# Substitutions in a nanobody against dTDP-4-dehydrorhamnose 3,5-epimerase

The target was dTDP-4-dehydrorhamnose 3,5-epimerase from Leptospira kmetyi.

Target sequence: MVPGAVKAWKRHRRQTQNLTVPIGRVRFAIWDDREDSPTRGTVYMVELGRPDHYRRLRIPAGLWYGFCCLSPQPALIANCADLPHDPHDAELRPQDDARIPYSW

Starting nanobody, numbered sequentially along the chain: QVQLVETGGGLVQAGGSLRLSCAASGNDISLFTMGWYRQAPGKQRELVAAIFPSGVAIYADSVQGRFTISRDNAKNAVYLQMNSLTPEDTAVYFCNANSGWTGFLRGSPDYWGQGTQVTVSS

This is the structural model for those sequences.
């Protein structure tokens, strides 16, 4: 993913995402719109990448997420999901969706 | 104020498993970011895993999928399942609570348990 690029927004009904950023630096934004969640309406921001933030991020099913490349070089995002790919498990929304209280 | 008490540490052979528990009292932790840190002799305390109120979790690279953090808000508790333990996992493990949830909150008080010893023999 090239510098400044954004890929948002995606939600999985059943799949858990496990993400690392082995090359570059990426900001993840995670929006919780789940009914009855104690954190409904909040957006979380987590930065991953080398050298200081090489960690594994786990995003449970039901949360919306997106990401953008922060580094001046291209970033690589690795994702190891806990279930096989199922095109019916994923839902997409536009990057500029007005319901989401976050601007890229 | 939040008081944190860790249990479940002990001596285990390499390849074994332990489950750490952190019981919280004095306040509801449902909106706290909860974490496990560890400190080996002569080393600085390091993050092992953290779990946000939403269930989003972060794991240090050093644990490489062997550990799972979870929370049970009904029991006001946080857990760390540790599998495939090696001698390098030997440390005092500390439970941490922070009222922030946007990454690492600055300026909010942290609460720490007293720690539980984990010793992994070869």
């Amino acid at each position: 993913m090239v510098p400044g690029a954004v890929k948002a927004w995606k939600r999985h009904r059943r799949q858990t995402q496990n993400l690392t950023v082995p090359i570059g630096r990426v900001r993840f934004a995670i929006w919780d719109d789940r009914e009855d969640s104690p954190t409904r309406g909040t957006v979380y921001m987590v930065e991953l990448g080398r050298p200081d933030h090489y960690r594994r991020l786990r995003i449970p099913a039901g949360l919306w997420y997106g990401f953008c490349c922060l580094s001046p070089q291209p970033a690589l995002i690795a994702n190891c999901a806990d279930l096989p790919h199922d095109p019916h498990d994923a839902e997409l929304r536009p990057q500029d969706d007005a319901r989401i209280p976050y601007s890229w | 104020q939040v008081q944190l008490v860790e249990t479940g540490g002990g001596l285990v052979q390499a390849g074994g498993s332990l489950r750490l528990s952190c019981a919280a009292s004095g306040n509801d932790i449902s909106l706290f970011t909860m974490g496990w840190y560890r400190q080996a002799p002569g080393k600085q305390r390091e993050l092992v895993a953290a779990i946000f109120p939403s269930g989003v979790a972060i794991y240090a690279d050093s644990v490489q999928g062997r550990f799972t953090i979870s929370r049970d808000n009904a029991k006001n508790a946080v857990y760390l399942q540790m599998n495939s333990l090696t001698p390098e996992d030997t440390a005092v493990y500390f439970c941490n609570a922070n009222s922030g949830w946007t990454g690492f909150l600055r300026g909010s008080p942290d609460y720490w348990g007293q720690g539980t010893q984990v010793t992994v023999s070869s």

All structures and changes in binding described here were computed, and none was checked by experiment.

## Step 1: S54D

The binder's S54, in CDR2, hydrogen-bonded to target R34 in a contact involving the backbone, and packed against target Y44. The S54D variant was predicted to bind far worse than its parent, the starting design. No reliable bound structure emerged. Aspartate might seem a good partner for R34, but target D32 also lies nearby and may have repelled it.

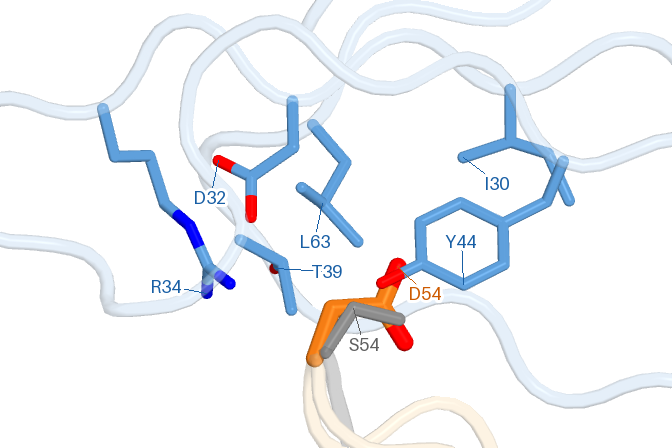
S54D overlaid on the parent's pose near target D32, R34 and Y44, with the old side chain in gray, the new one in orange and target residues in blue. In every panel, a dashed line is a polar contact in that particular model; a bond that most other predictions lack is treated as absent in the text.

## Step 2: L31F and Y59W

In the binder, L31 of CDR1 rested on target P38. Y59 of CDR2 packed against target R56, shared a backbone-to-backbone hydrogen bond with it, and also hydrogen-bonded to target R58. Together, L31F and Y59W severely compromised the predicted affinity. The variant could not be placed with confidence. Either larger side chain could have crowded the interface, but their effects could not be separated.

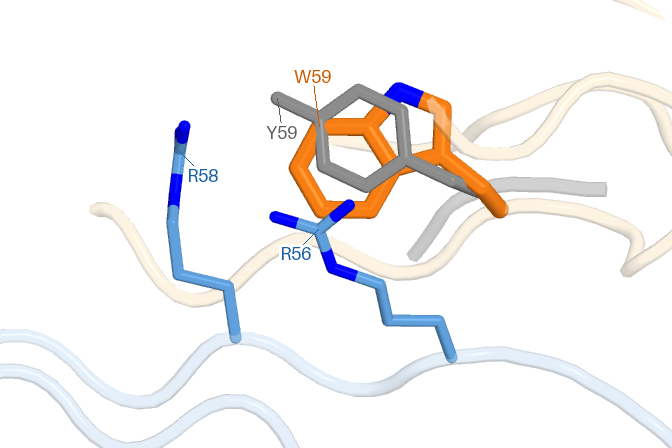
Y59W beside target R56 and R58.

## Step 3: S54W

This substitution put tryptophan in place of the binder serine that touched target R34 and Y44. Modelled engagement of the target waned sharply, leaving no dependable pose. Although tryptophan can stack against tyrosine or arginine, its double ring was probably too large for this space.

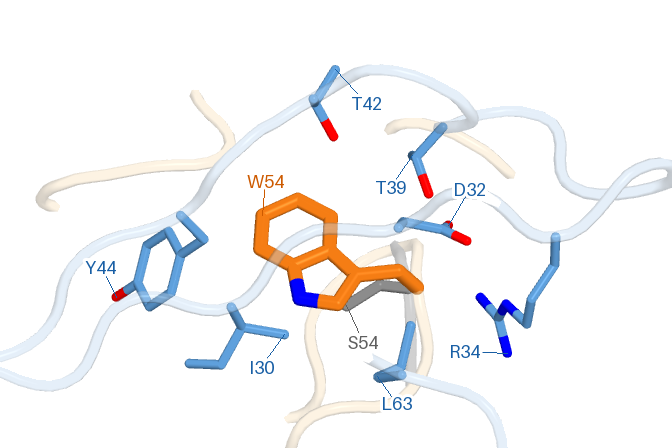
S54W among target D32, R34, T39 and Y44.

## Step 4: S54D and G55S

Here S54D, at the contact with target R34 and Y44, was paired with a change to the binder's G55, which only grazed target R58 and P60. The double variant was expected to bind far more weakly, and its placement was uncertain. S54D alone had done the same, so the result showed only that G55S did not rescue it.

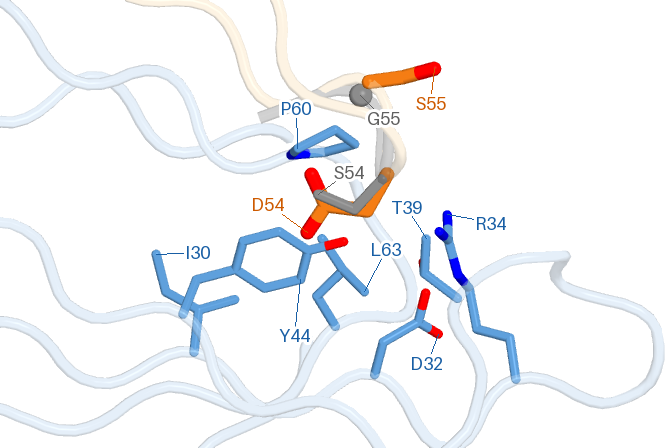
S54D and G55S overlaid on the parent's pose near target D32, R34, Y44 and P60.

## Step 5: G55L and A57P

The binder's G55 lay at the fringe of target R58 and P60, while A57 packed on R58 and made a backbone-to-backbone hydrogen bond with it. Introduced together, G55L and A57P gave a much lower predicted affinity and no convincing complex. Proline has no amide hydrogen to donate, so it may have broken the backbone pairing. Replacing a flexible glycine with leucine could also have strained the loop.

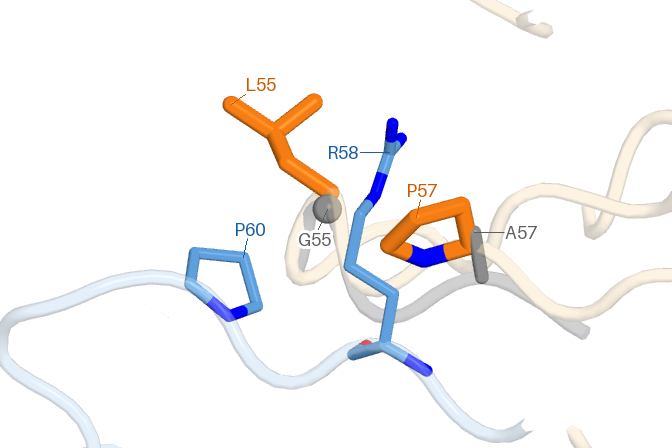
G55L and A57P overlaid on the parent's pose beside target R58 and P60.

## Step 6: I58D

The binder's I58, in CDR2, packed against target V46 and R55. Predicted engagement by the I58D variant fell steeply, and no pose could be trusted. Aspartate probably gave up nonpolar packing and brought a charge against valine, a cost that the nearby arginine apparently could not repay.

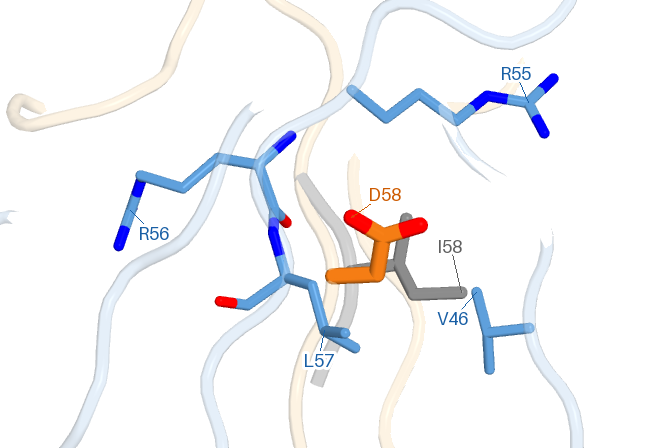
I58D overlaid on the parent's pose near target V46, R55 and L57.

## Step 7: Y59R

Arginine replaced the binder tyrosine that lay along target R56 and hydrogen-bonded to target R58. The Y59R variant was predicted to bind far less well, with no well-defined bound arrangement. A positive side chain close to two target arginines was a likely source of repulsion.

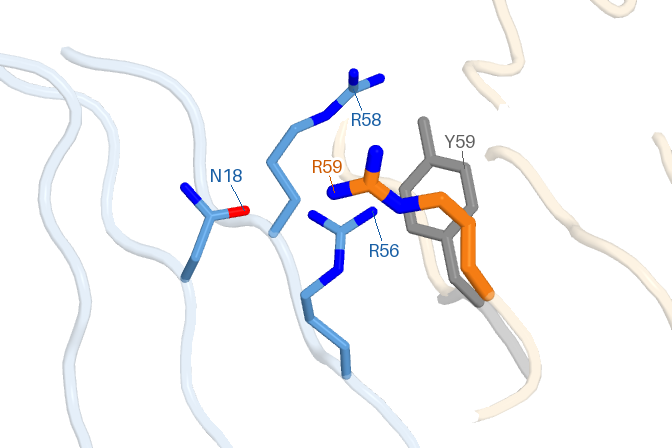
Y59R overlaid on the parent's pose beside target R56 and R58.

## Step 8: I58F

The binder's I58, against target V46 and R55, was next changed to phenylalanine. I58F greatly reduced the computed affinity, and the complex could not be modelled reliably. Hydrophobicity alone was evidently insufficient. The site seemed to suit the compact, branched shape of isoleucine better than a broad ring.

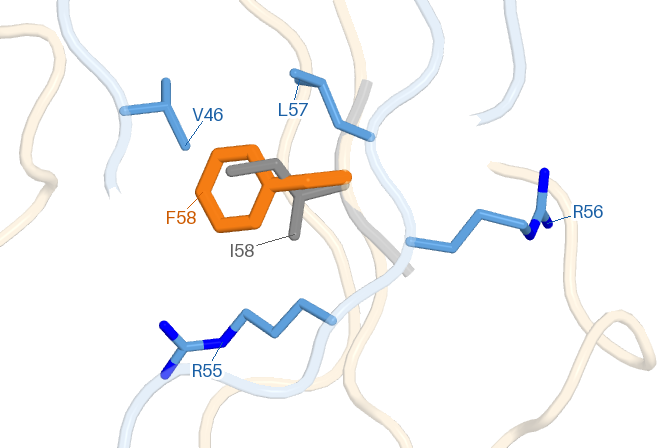
I58F near target V46, R55 and L57.

## Step 9: Y59K

Lysine took the place of the binder's Y59, next to target R56 and R58. Engagement was predicted to weaken drastically, and no credible pose was found. Like arginine, lysine removed the aromatic ring and added positive charge to an already positive patch, either of which could explain the loss.

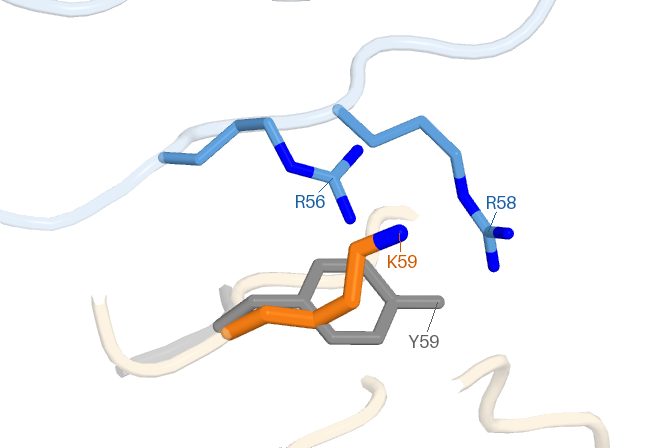
Y59K overlaid on the parent's pose beside target R56 and R58.

## Step 10: V56T

The binder's V56, in CDR2, packed on target I30. The V56T variant was expected to bind much worse and had no secure placement. Threonine is nearly the same shape as valine but exchanges a methyl group for a hydroxyl. That polar group was probably costly to bury among target I30, P60 and L63.

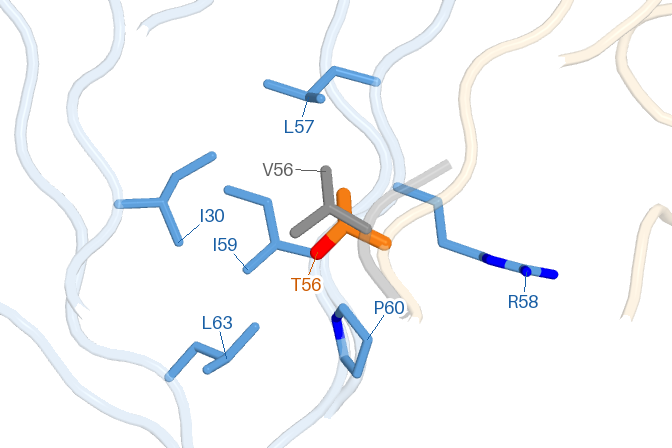
V56T overlaid on the parent's pose near target I30, P60 and L63.

## Step 11: S54E

Glutamate replaced the binder's S54 at its contact with target R34 and Y44. S54E badly compromised the predicted affinity, again without a reliable structure. Extending the acidic side chain by one carbon did not help, consistent with a site that disfavored negative charge near target D32 and had limited room.

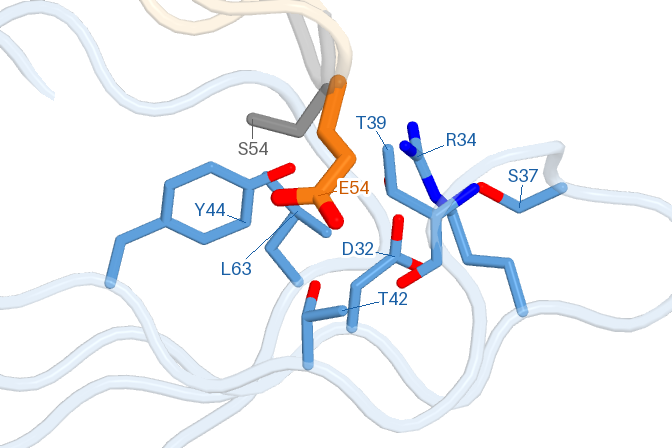
S54E overlaid on the parent's pose near target D32, R34 and Y44.

## Step 12: T33F

The binder's T33, in CDR1, made no consistent contact with the target. Modelled engagement by the T33F variant intensified greatly, and it became the new parent. F33 packed against target Y44, while the binder's W101, in CDR3, lost its contact with target T42. The phenyl ring probably reached across a gap that threonine could not span, adding aromatic packing without removing an anchor.

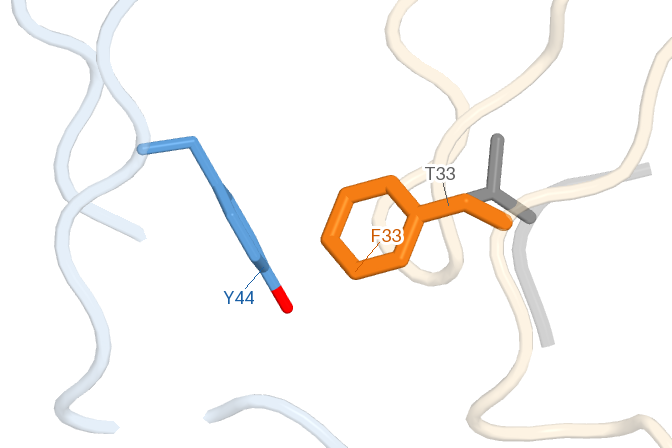
T33F beside target Y44.

## Step 13: L31M and F52L

In the T33F parent, L31 touched target P38, and F52 of CDR2 packed on target Y44 and V46. The variant carrying L31M and F52L was predicted to bind worse and was set aside. M31 reached both target P38 and T39, whereas L52 kept Y44 but lost V46. Losing the ring at binder position 52 may have outweighed the added contact, though neither substitution was tested alone.

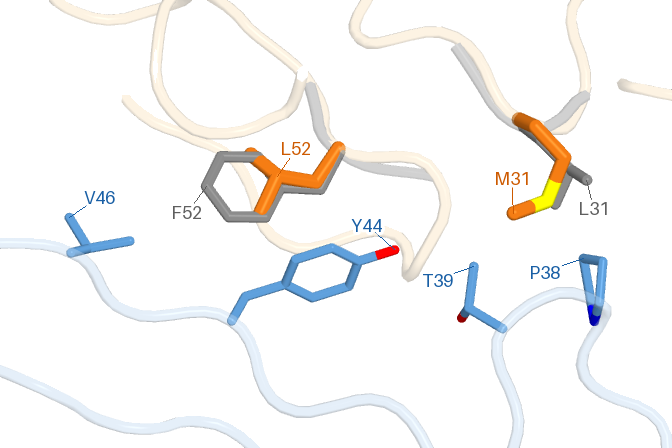
L31M and F52L with target P38, T39, Y44 and V46.

## Step 14: A57E

The binder's A57 packed on target R58, and their backbones were hydrogen-bonded. Introduced into the parent, A57E improved the predicted affinity and was carried forward with T33F. E57 preserved both interactions and added a salt bridge to R58. The gain probably came from placing an opposite charge within reach of the arginine while leaving the backbone pairing intact.

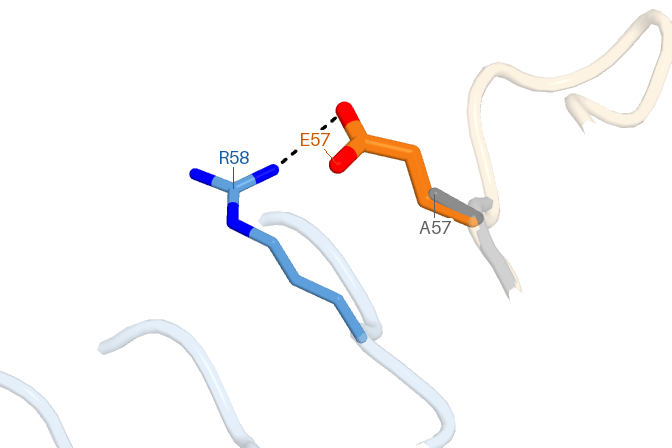
A57E beside target R58.

## Step 15: P53R

In the current parent, P53 of CDR2 packed on target Y44. Computed engagement by the P53R variant dropped sharply, with no trustworthy pose. Proline restricts the backbone and may have held CDR2 in its binding shape. The long, charged arginine could also have been hard to accommodate.

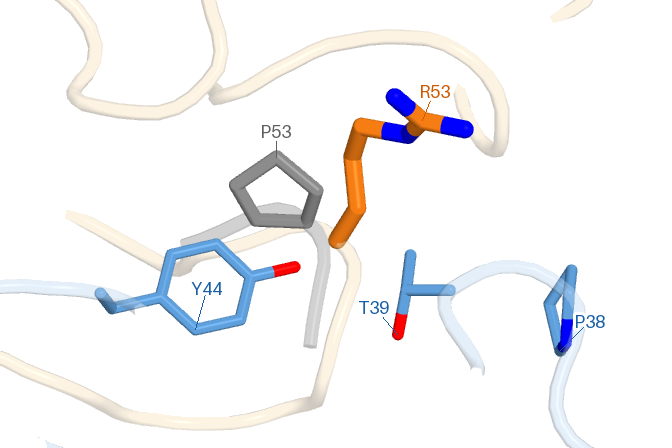
P53R near target P38, T39 and Y44.

## Step 16: Y59F

The binder's Y59 still packed on target R56 and paired with its backbone, but no longer hydrogen-bonded to target R58 in this parent. The Y59F variant was predicted to bind about equally, and the parent was retained. F59 kept both interactions with R56. This suggested that the ring did the side chain's useful work and that the hydroxyl was dispensable in this background.

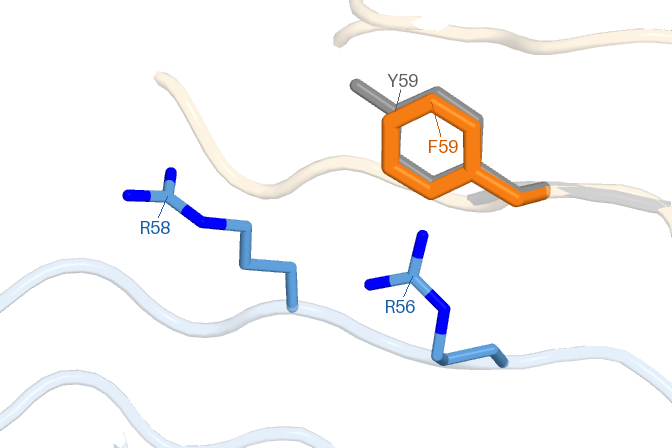
Y59F beside target R56 and R58.

## Step 17: Y59R

Y59R was now tested in the parent carrying T33F and A57E, again replacing the ring that lay on target R56. The predicted affinity was heavily compromised, though this time a structure could be examined. The binder's R59 kept the backbone hydrogen bond to R56, but lost the packing and sat close to the like charge of target R58. Elsewhere, binder W101 gained contact with target Y44 and binder P53 lost it. Repulsion and lost packing were the likely causes, as proposed in steps 7 and 9.

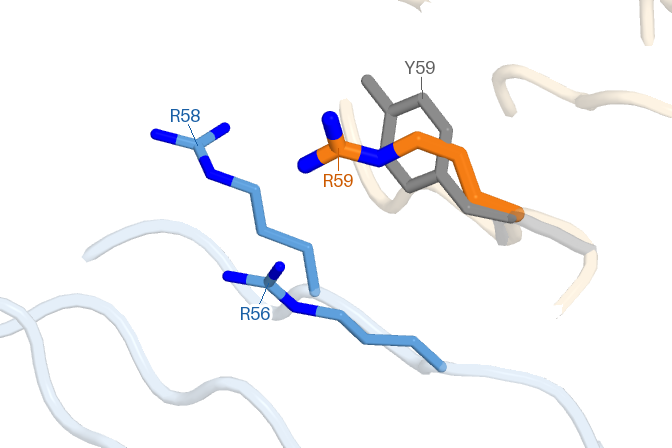
Y59R with target R56 and R58.

## Step 18: F52Y and I58S

In the parent, F52 packed on target Y44 and V46, and I58 packed on target R55. With F52Y and I58S together, engagement was expected to wane greatly, and the binding arrangement was unresolved. Serine removed most of a nonpolar side chain, at a position where aspartate and phenylalanine had also fared poorly. The new hydroxyl at binder position 52 may have contributed too.

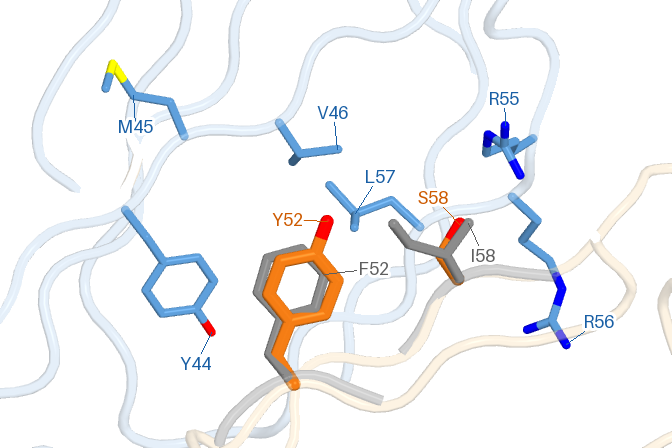
F52Y and I58S near target Y44, V46, R55 and L57.

## Step 19: S54N and T102S

The binder's S54 still contacted target R34 and Y44, while T102 of CDR3 only brushed target M45. The variant with S54N and T102S was predicted to bind better and replaced the parent. N54 retained the backbone hydrogen bond with R34 and the packing on Y44, and S102 made no lasting contact. The binder's I58 gained packing on target L57.

These contacts did not clearly explain the gain, and neither substitution could be credited alone. Still, asparagine is close to aspartate in size but neutral, so its acceptance supported charge as the trouble with S54D.

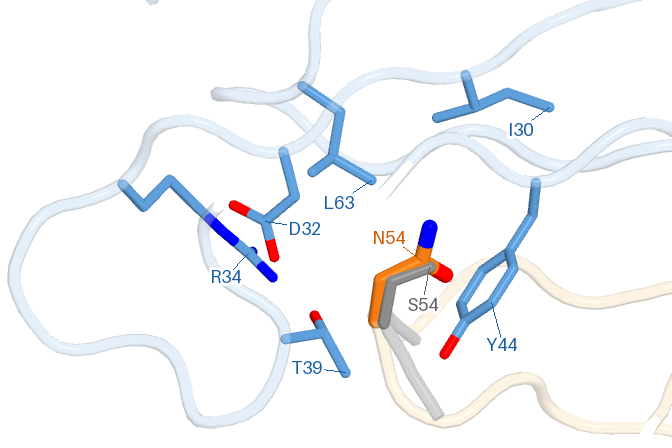
S54N among target D32, R34, T39 and Y44.

## The final design

The best design carried T33F, S54N, A57E and T102S. It was predicted to bind far better than the starting nanobody, and its interface was modelled with confidence.

Final sequence: QVQLVETGGGLVQAGGSLRLSCAASGNDISLFFMGWYRQAPGKQRELVAAIFPNGVEIYADSVQGRFTISRDNAKNAVYLQMNSLTPEDTAVYFCNANSGWSGFLRGSPDYWGQGTQVTVSS

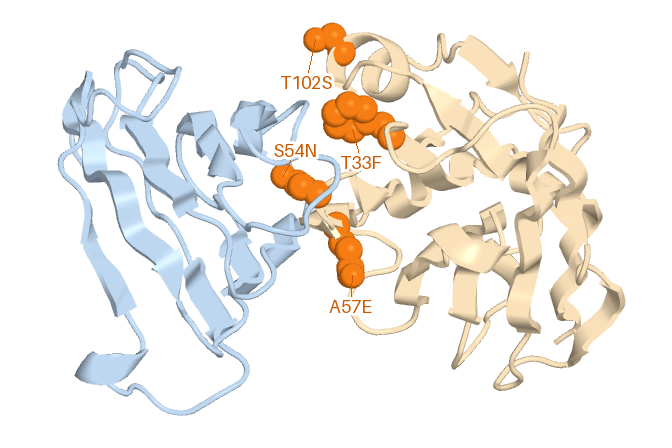
The whole final complex, with the target in pale blue, the binder in pale orange and side chains that differ from the start as orange spheres.

## What this target wants from a binder

The predictions favored an interface carried mainly by CDR2, with binder residues 57 and 59 pairing their backbones with the target strand at R58 and R56. Glutamate suited binder position 57, where it could reach R58. Position 59 favored tyrosine or phenylalanine lying against R56. Between them, isoleucine at 58 packed on target R55 and L57, and nonpolar valine at 56 covered target I30.

Target Y44 was the other focus, contacted by binder F33, F52, P53 and N54. Adding phenylalanine at 33 gave the largest predicted gain, and the results favored keeping F52 and P53. Position 54 accepted a small, neutral, polar residue, either serine or asparagine. Binder L31, L47, D61 and W101 completed the interface against target P38, R55, Y54 and V46, respectively, but their individual importance was not established.

The predictions argued against acidic or very bulky residues at binder position 54, a hydroxyl at 56, aspartate or phenylalanine at 58, and positive charge at 53 or 59. Proline at 57 was also suspect, although it was tested only in a pair. Overall, they favored preserving the closely fitted CDR2 backbone and its nonpolar contacts, adding aromatic packing at target Y44, and placing negative charge specifically where it could pair with target R58.